# A minibinder against an Enterobacteriaceae putative lipoprotein

The binder covered a largely nonpolar surface on a putative lipoprotein from Enterobacteriaceae, formed by several helices and the strands and loops beside them. All structures were modelled, and the effect of each change on binding was calculated, not measured.

Target sequence: MQADAAHSALKQSDDLKPVFDQAFTKVVTTPADALQPLIPAAQTFTQQLVMVGDYIAQQGTQVSFVANGIQFPTSQQASEYNKLIAPLPAQHQAFNQAWTTAVTATQ

Starting binder, 91 residues: NDDEDITELIEVASRLAAAFLSSGGSASASEDEKKDFKKMKKLLKKLAKKLPKFKPILKKFEKLAKFEGKISLSMIGVLILNMIIFAINGL

Predicted structure:
């Protein structure tokens, strides 16, 4: 069973990649005080990423990685995966906004 | 076979990303983080030779590694895990 909902959700978030790359170098040179708003958004996004990664690892050899997605043996496993992916677009956007704020604060 | 390498990469990247949650983004790297970072590098190089979708991820990893010491290994883990999750979903 392929997780098509995860692909669709993440595709919307993918449009933000160029902004993320441009801001990265400036955040790396930013003083710690300016990074404080970034920390909560980074923690929320990272926690969700880790939950997704841990879910995949827990399925072990049951998972198949194909050219356009992930396949699970059952629709229940795909549904659980799609639920874990569902918050990522909003959390990714919030993380990108926090990067932009940090970059603006450092001038 | 490739599935096993991808799963192992996800496990290693997830461990590094989890370290970010524990440390609050500290630049100081533990010995376990250094070990996982080297393993992530090895797996990315192996997978990028076999699977084109991992080539951009390896390129990003190499770019981020230039900032080692300025950004934590765990933060690099977060960013690479992000790219892996998007790539395995067909992006």
């Amino acid at each position: 069973m392929q997780a098509d909902a995860a692909h669709s959700a993440l595709k919307q978030s993918d449009d933000l990649k160029p902004v993320f790359d441009q801001a990265f170098t400036k955040v790396v040179t930013t003083p710690a005080d300016a990074l404080q708003p970034l920390i909560p958004a980074a923690q929320t996004f990272t926690q969700q990423l880790v939950m997704v990664g841990d879910y995949i690892a827990q399925q072990g050899t049951q998972v198949s990685f194909v050219a356009n997605g992930i396949q699970f043996p059952t629709s229940q496993q795909a549904s659980e995966y799609n639920k874990l992916i569902a918050p990522l677009p909003a959390q990714h956007q919030a993380f990108n906004q926090a990067w932009t704020t940090a970059v603006t604060a450092t001038q | 076979n490739d599935d096993e390498d991808i799963t192992e990469l996800i496990e290693v990247a997830s461990r590094l990303a989890a370290a970010f949650l524990s440390s609050g983004g500290s630049a100081s790297a533990s010995e376990d983080e250094k070990k996982d970072f080297k393993k992530m590098k090895k797996l990315l190089k192996k997978l990028a030779k076999k699977l084109p979708k991992f080539k951009p991820i390896l390129k990003k990893f190499e770019k981020l590694a230039k900032f080692e010491g300025k950004i934590s290994l765990s933060m690099i883990g977060v960013l690479i895990l992000n790219m892996i999750i998007f790539a395995i979903n067909g992006l």

Binder helix 1 ran along the target from Ala42 to Phe65, while helix 4 met target residues including Phe45, Leu49, Tyr81 and His92. Each mutant was compared with the baseline, the best design up to that point.

## N89T

N89T left predicted binding about the same, and the baseline stayed. In binder helix 4, threonine kept the asparagine's hydrogen bond to target Tyr81 but exchanged contacts with target His7 and Leu10 for target Ile85. The backbone of binder Ile88 gained a hydrogen bond to target Ile70, so gains and losses may have balanced.

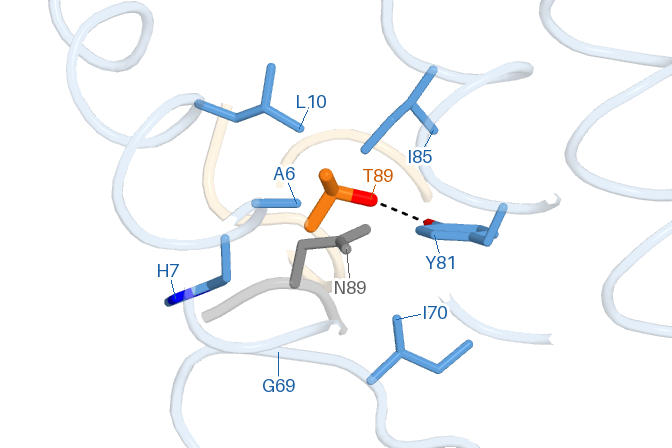
N89T near target Tyr81 and Ile85, with the old side chain gray, the new one orange and target residues blue. The close-ups each come from a single predicted structure, whose polar contacts are dashed; the description keeps to bonds found in a majority of the models.

## S14R/A17L

Computed binding went down sharply with S14R/A17L, and no reliable complex emerged. Both small helix 1 residues had sat at grazing distance from target Val50, so longer side chains probably lacked room.

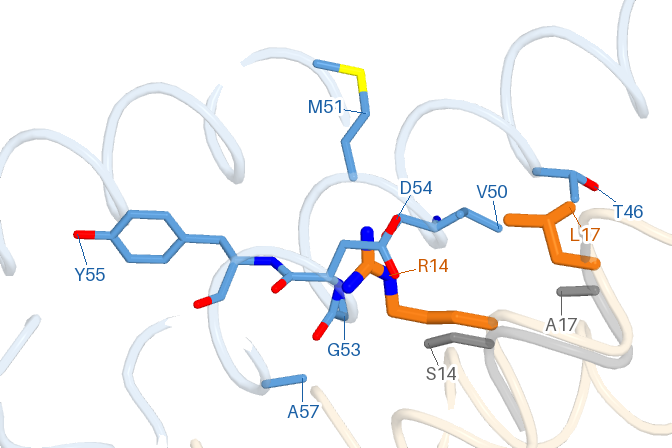
S14R/A17L laid onto the earlier pose, near target Thr46, Val50 and Asp54.

## A18T/N82H

A18T/N82H was predicted to bind about as tightly as the baseline and was not kept. Binder Thr18 only brushed target Val50, as alanine had. Binder His82 retained target Phe45 and reached Leu49, but small losses elsewhere may have offset this.

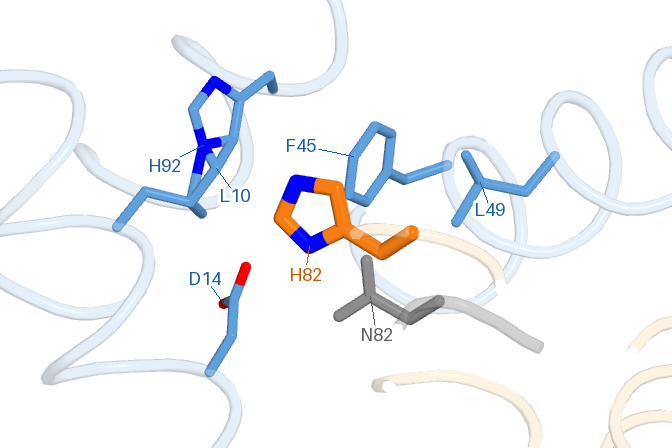
N82H near target Phe45 and Leu49.

## A17S/N89M

Predicted binding was much weaker for A17S/N89M. Binder Ser17 stayed marginal to target Thr46 and Val50. Binder Met89 reached target Ile85, Leu88 and Pro89 but lost the hydrogen bond to Tyr81. That loss may have mattered, as may the hydroxyl added beside a valine.

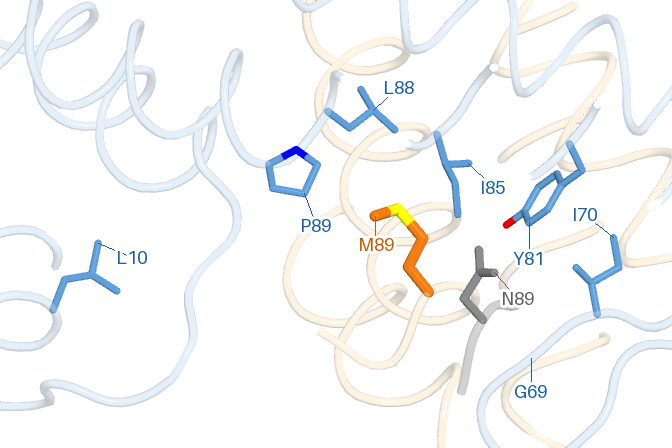
N89M near target Tyr81, Ile85, Leu88 and Pro89.

## S14W

S14W was predicted to weaken binding greatly, leaving no dependable pose. The binder's serine had lightly contacted target Val50, Gly53 and Asp54. A large indole probably could not fit where the two helices ran so close.

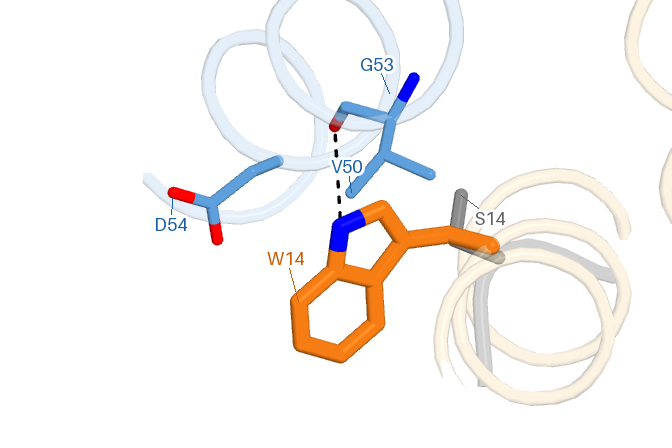
S14W near target Val50, Gly53 and Asp54.

## T7A/N82S

With T7A/N82S, computed binding went down steeply. Binder Thr7 had skimmed target Ala57, Gly60 and Phe65, whereas alanine reached only Phe65. Binder Ser82 kept target Phe45 and added Leu49, making the shorter side chain at 7 the likelier, though unproven, cause.

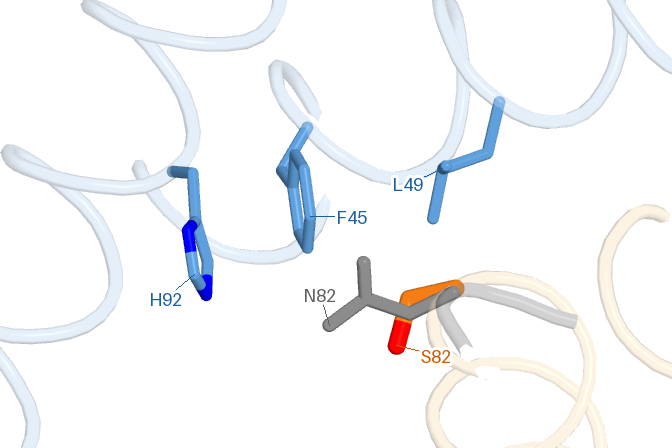
N82S near target Phe45, Leu49 and His92.

## A17P/L21A/K70L/L81E

A17P/L21A/K70L/L81E was predicted to bind far more weakly and could not be placed with confidence. Proline could distort binder helix 1, Ala21 removed a side chain lying against target Gln43, Thr46 and Gln47, and Glu81 put a charge where leucine had met target Leu49 and Val50. Binder Lys70 had been peripheral. No single change could be blamed.

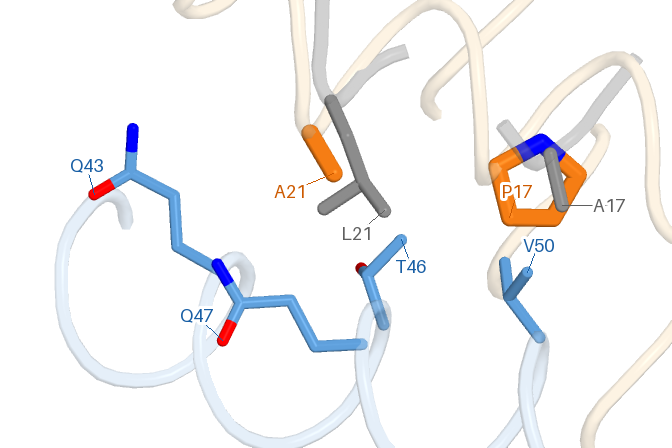
L21A and A17P near target Gln43, Thr46, Gln47 and Val50.

## T7I

T7I was predicted to strengthen binding and became the baseline. Isoleucine turned the threonine's glancing contacts with target Gly60 and Phe65 into firm ones. The added nonpolar surface apparently outweighed the loss of hydrogen bonds from binder Asp3 and Lys53 to the backbone of target Phe65 and Ala67, respectively.

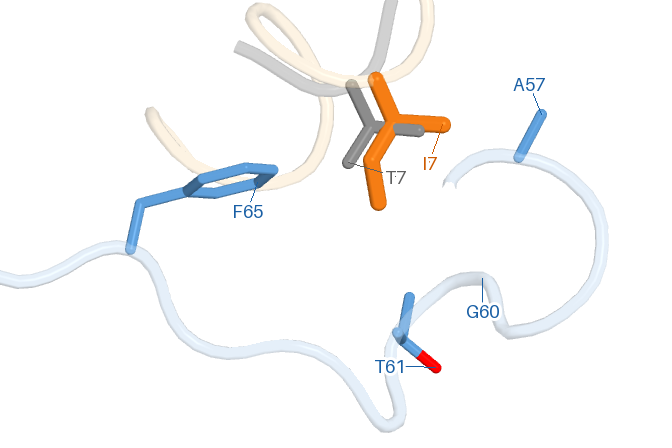
T7I near target Ala57, Gly60 and Phe65.

## E68K/N82S/N89T/L91I

Computed binding went up with E68K/N82S/N89T/L91I, and all four changes were carried forward. Binder Ser82 added target Leu49, while Thr89 held the bond to target Tyr81 and met target Ile85. The backbone bond between binder Ile88 and target Ile70 appeared again. Binder Ile91 gave up target His7, Leu10 and Lys11, and position 68 had no lasting contact before or after. Binder helix 3 lost its hold on target Asp21, Phe24 and Val28, although Lys53 regained Ala67. N89T alone had been neutral, so the gain could not be assigned to one change.

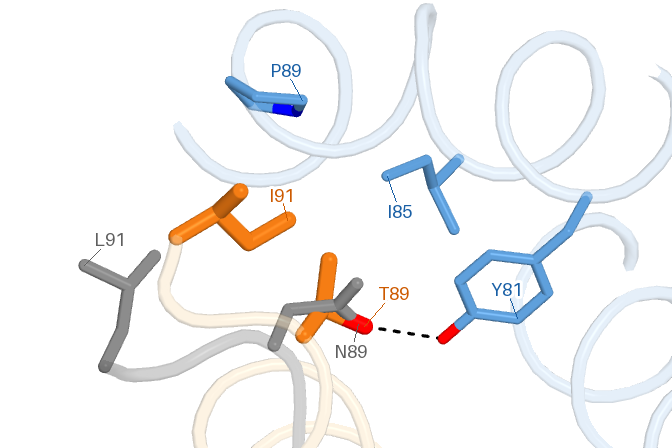
N89T and L91I near target Tyr81, Ile85 and Pro89, with the old binder laid onto the new pose.

## D3N/I7T/F20Y/L81N

Predicted binding was far weaker with D3N/I7T/F20Y/L81N. Binder Asn3 gained a bond to the backbone of target Phe65, and Tyr20 kept target Ala42 and Thr46. However, Thr7 undid the earlier gain near Phe65, and binder Asn81 scarcely met target Leu49. Both replaced nonpolar packing with polar groups, a plausible cost.

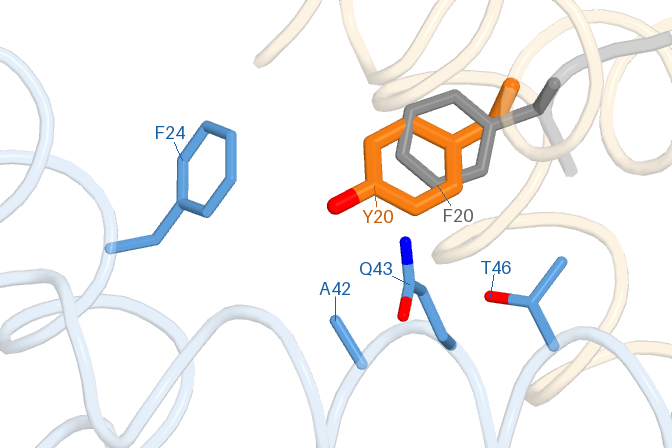
F20Y near target Ala42, Gln43 and Thr46.

## I85P/T89S

I85P/T89S made computed binding go down a long way, with no trustworthy pose. Binder Ile85 had rested on target Leu49 and Val52, and proline would both shrink that contact and disrupt helix 4. Binder Ser89 also lacked the methyl of the threonine that had met target Tyr81 and Ile85.

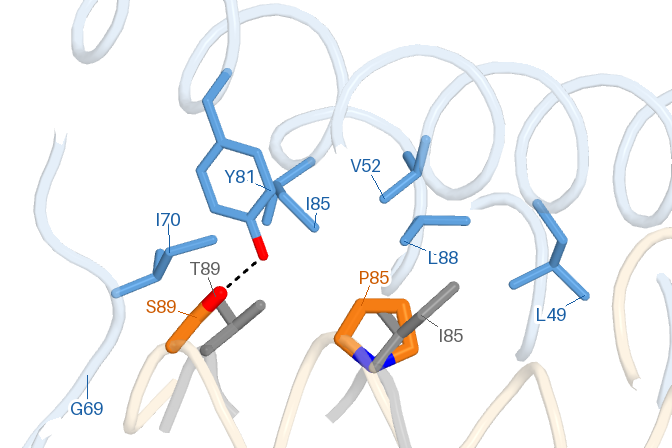
I85P/T89S near target Leu49, Val52, Tyr81 and Ile85.

## F20H/L21F

F20H/L21F was predicted to bind much more weakly. Binder Phe21 covered target Gln43, Thr46 and Gln47 as leucine had, but His20 lost target Ala42 and hardly reached Thr46. The smaller, more polar ring was the more evident suspect, though neither change was tried alone.

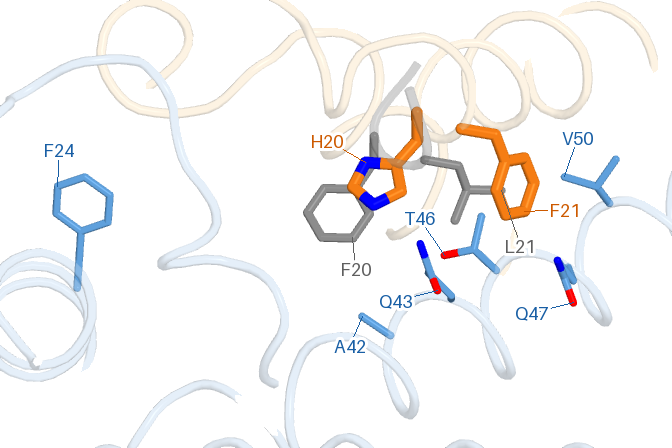
F20H/L21F near target Ala42, Gln43, Thr46 and Gln47.

## I7A/L21A

A large drop in computed binding followed I7A/L21A. Binder Ala7 lost target Gly60 and Val63 and only grazed Phe65, while Ala21 fell back from target Gln43, Thr46 and Gln47. The pose moved, suggesting that helix 1 had relied on these side chains near its two ends.

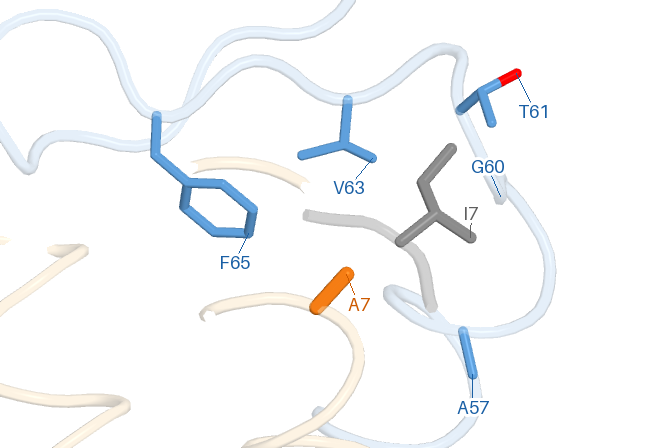
I7A near target Gly60, Val63 and Phe65.

## K63F

K63F had no clear effect on predicted binding and was not kept. The lysine in binder helix 3 had made no stable contact, and phenylalanine reached target Phe24. This aromatic pairing at the edge of the site apparently added little.

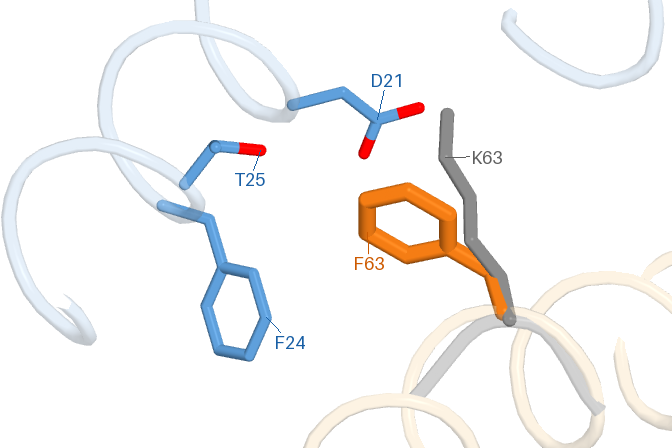
K63F near target Asp21, Phe24 and Thr25, with the old binder laid onto the new pose.

## G24S/F67M

G24S/F67M was predicted to bind more tightly and became the baseline. Binder loop position 24 made no persistent target contact as either residue, and Met67 lost the phenylalanine's faint contact with target Asp21. The contacts did not explain the gain.

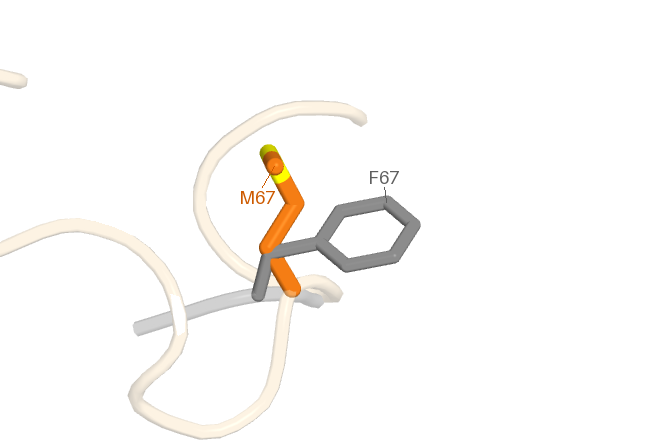
F67M with the old binder laid onto the new pose and no target residue close enough to draw.

## I6F/K70S/I85S/F86I

I6F/K70S/I85S/F86I was predicted to weaken binding severely, and no convincing complex formed. Binder Ile6 had met target Phe65, binder Ile85 had covered target Leu49 and Val52, and binder Phe86 had lain against target Phe45, Leu88 and His92. Altering these nonpolar contacts together probably spoiled the fit. Binder Lys70 had been outside the interface.

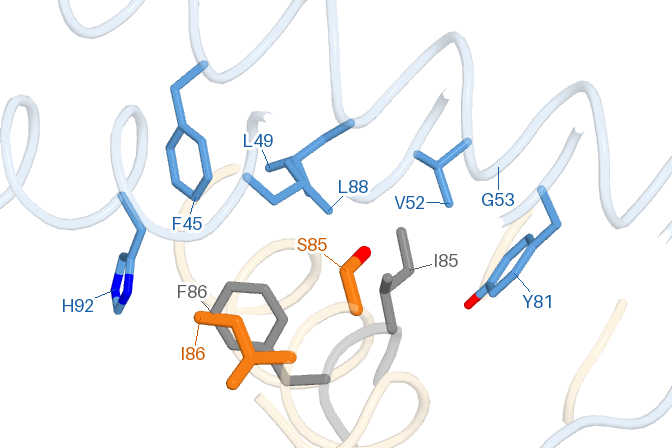
I85S and F86I near target Phe45, Leu49, Val52 and His92.

## A18F/I71H

Predicted binding was weaker with A18F/I71H. Despite its size, binder Phe18 met target Val50 less well than alanine had, and binder Phe20 lost target Gln43. Binder position 71 had no regular contact either way. The new ring may have nudged helix 1 outward.

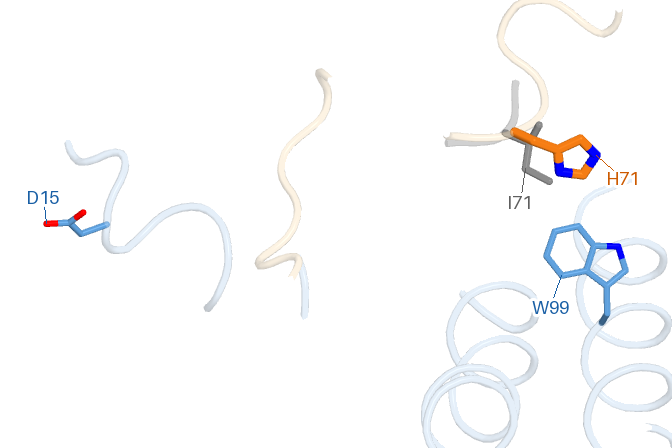
I71H near target Asp15 and Trp99.

## F86L/T89W

Computed binding went down markedly for F86L/T89W, and the binder shifted. Its Leu86 kept target His92 but lost Phe45 and Leu88. Its Trp89 met target Ile85 and Leu88 but gave up the bond to Tyr81, and the backbone bond to target Ile70 also disappeared. As with methionine, a large residue at 89 accompanied a poor prediction, but again with a second change present.

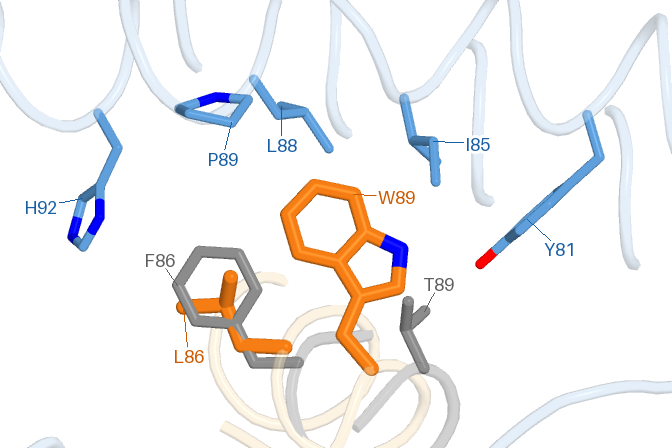
F86L/T89W near target Tyr81, Leu88 and His92, with the old binder laid onto the new pose.

## S82V

S82V was predicted to bind far more weakly. Valine still met target Phe45 and Leu49, but the pose shifted, and binder Ala18 and Phe20 lost target Val50, Ala42 and Gln43. Histidine had been tolerated here in an earlier design, so valine's branching next to the backbone was a likelier problem than its size.

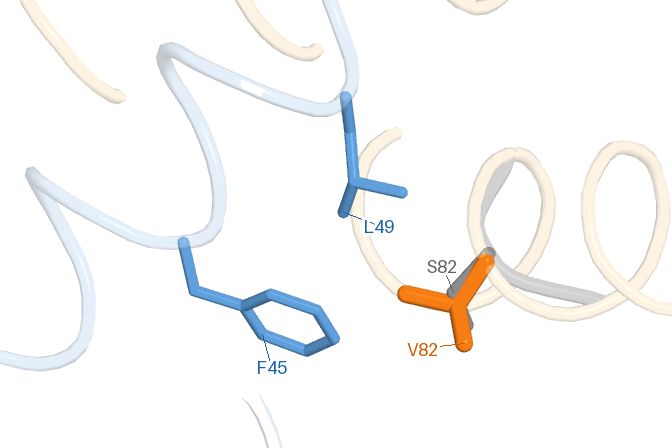
S82V near target Phe45 and Leu49, with the old binder laid onto the new pose.

## The final design

The best design combined T7I/G24S/F67M/E68K/N82S/N89T/L91I. It had a confidently modelled interface and was predicted to bind far more tightly than the start.

Final sequence: NDDEDIIELIEVASRLAAAFLSSSGSASASEDEKKDFKKMKKLLKKLAKKLPKFKPILKKFEKLAKMKGKISLSMIGVLILSMIIFAITGI

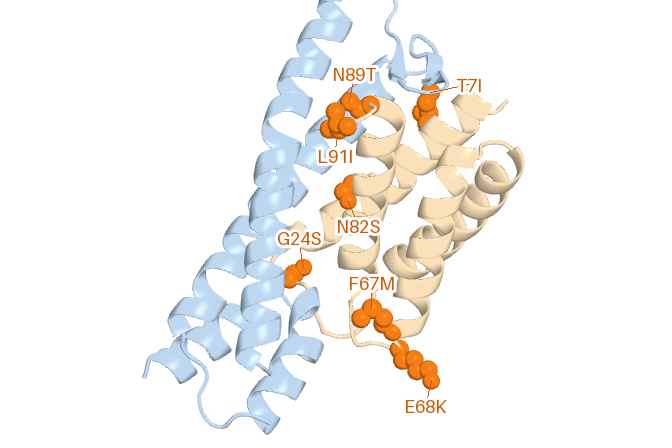
The final complex, with the target pale blue, the binder pale orange and side chains that differ from the start as orange spheres.

## What the target wants from a binder

The predictions favored nonpolar cover from two binder helices. On helix 1, Ile6, Ile7 and Ile10 gathered around target Phe65, with Ile7 the one gain traced to a single change, while Phe20 and Leu21 covered target Ala42 to Gln47. Small residues suited binder positions 14, 17 and 18, opposite target Val50.

On helix 4, the favored pattern was Leu81 and Ile85 against target Leu49, Phe86 against target Phe45 and His92, and serine or another residue without β-branching at 82. Binder position 89 suited a compact hydrogen-bonding partner for target Tyr81, with binder Ile88 bonding to the backbone of target Ile70.

The predictions disfavored tryptophan at 14 and valine at 82. Mutants with several changes also argued against helical prolines, bulk at 17, 18 or 89, and small or polar replacements for the nonpolar anchors.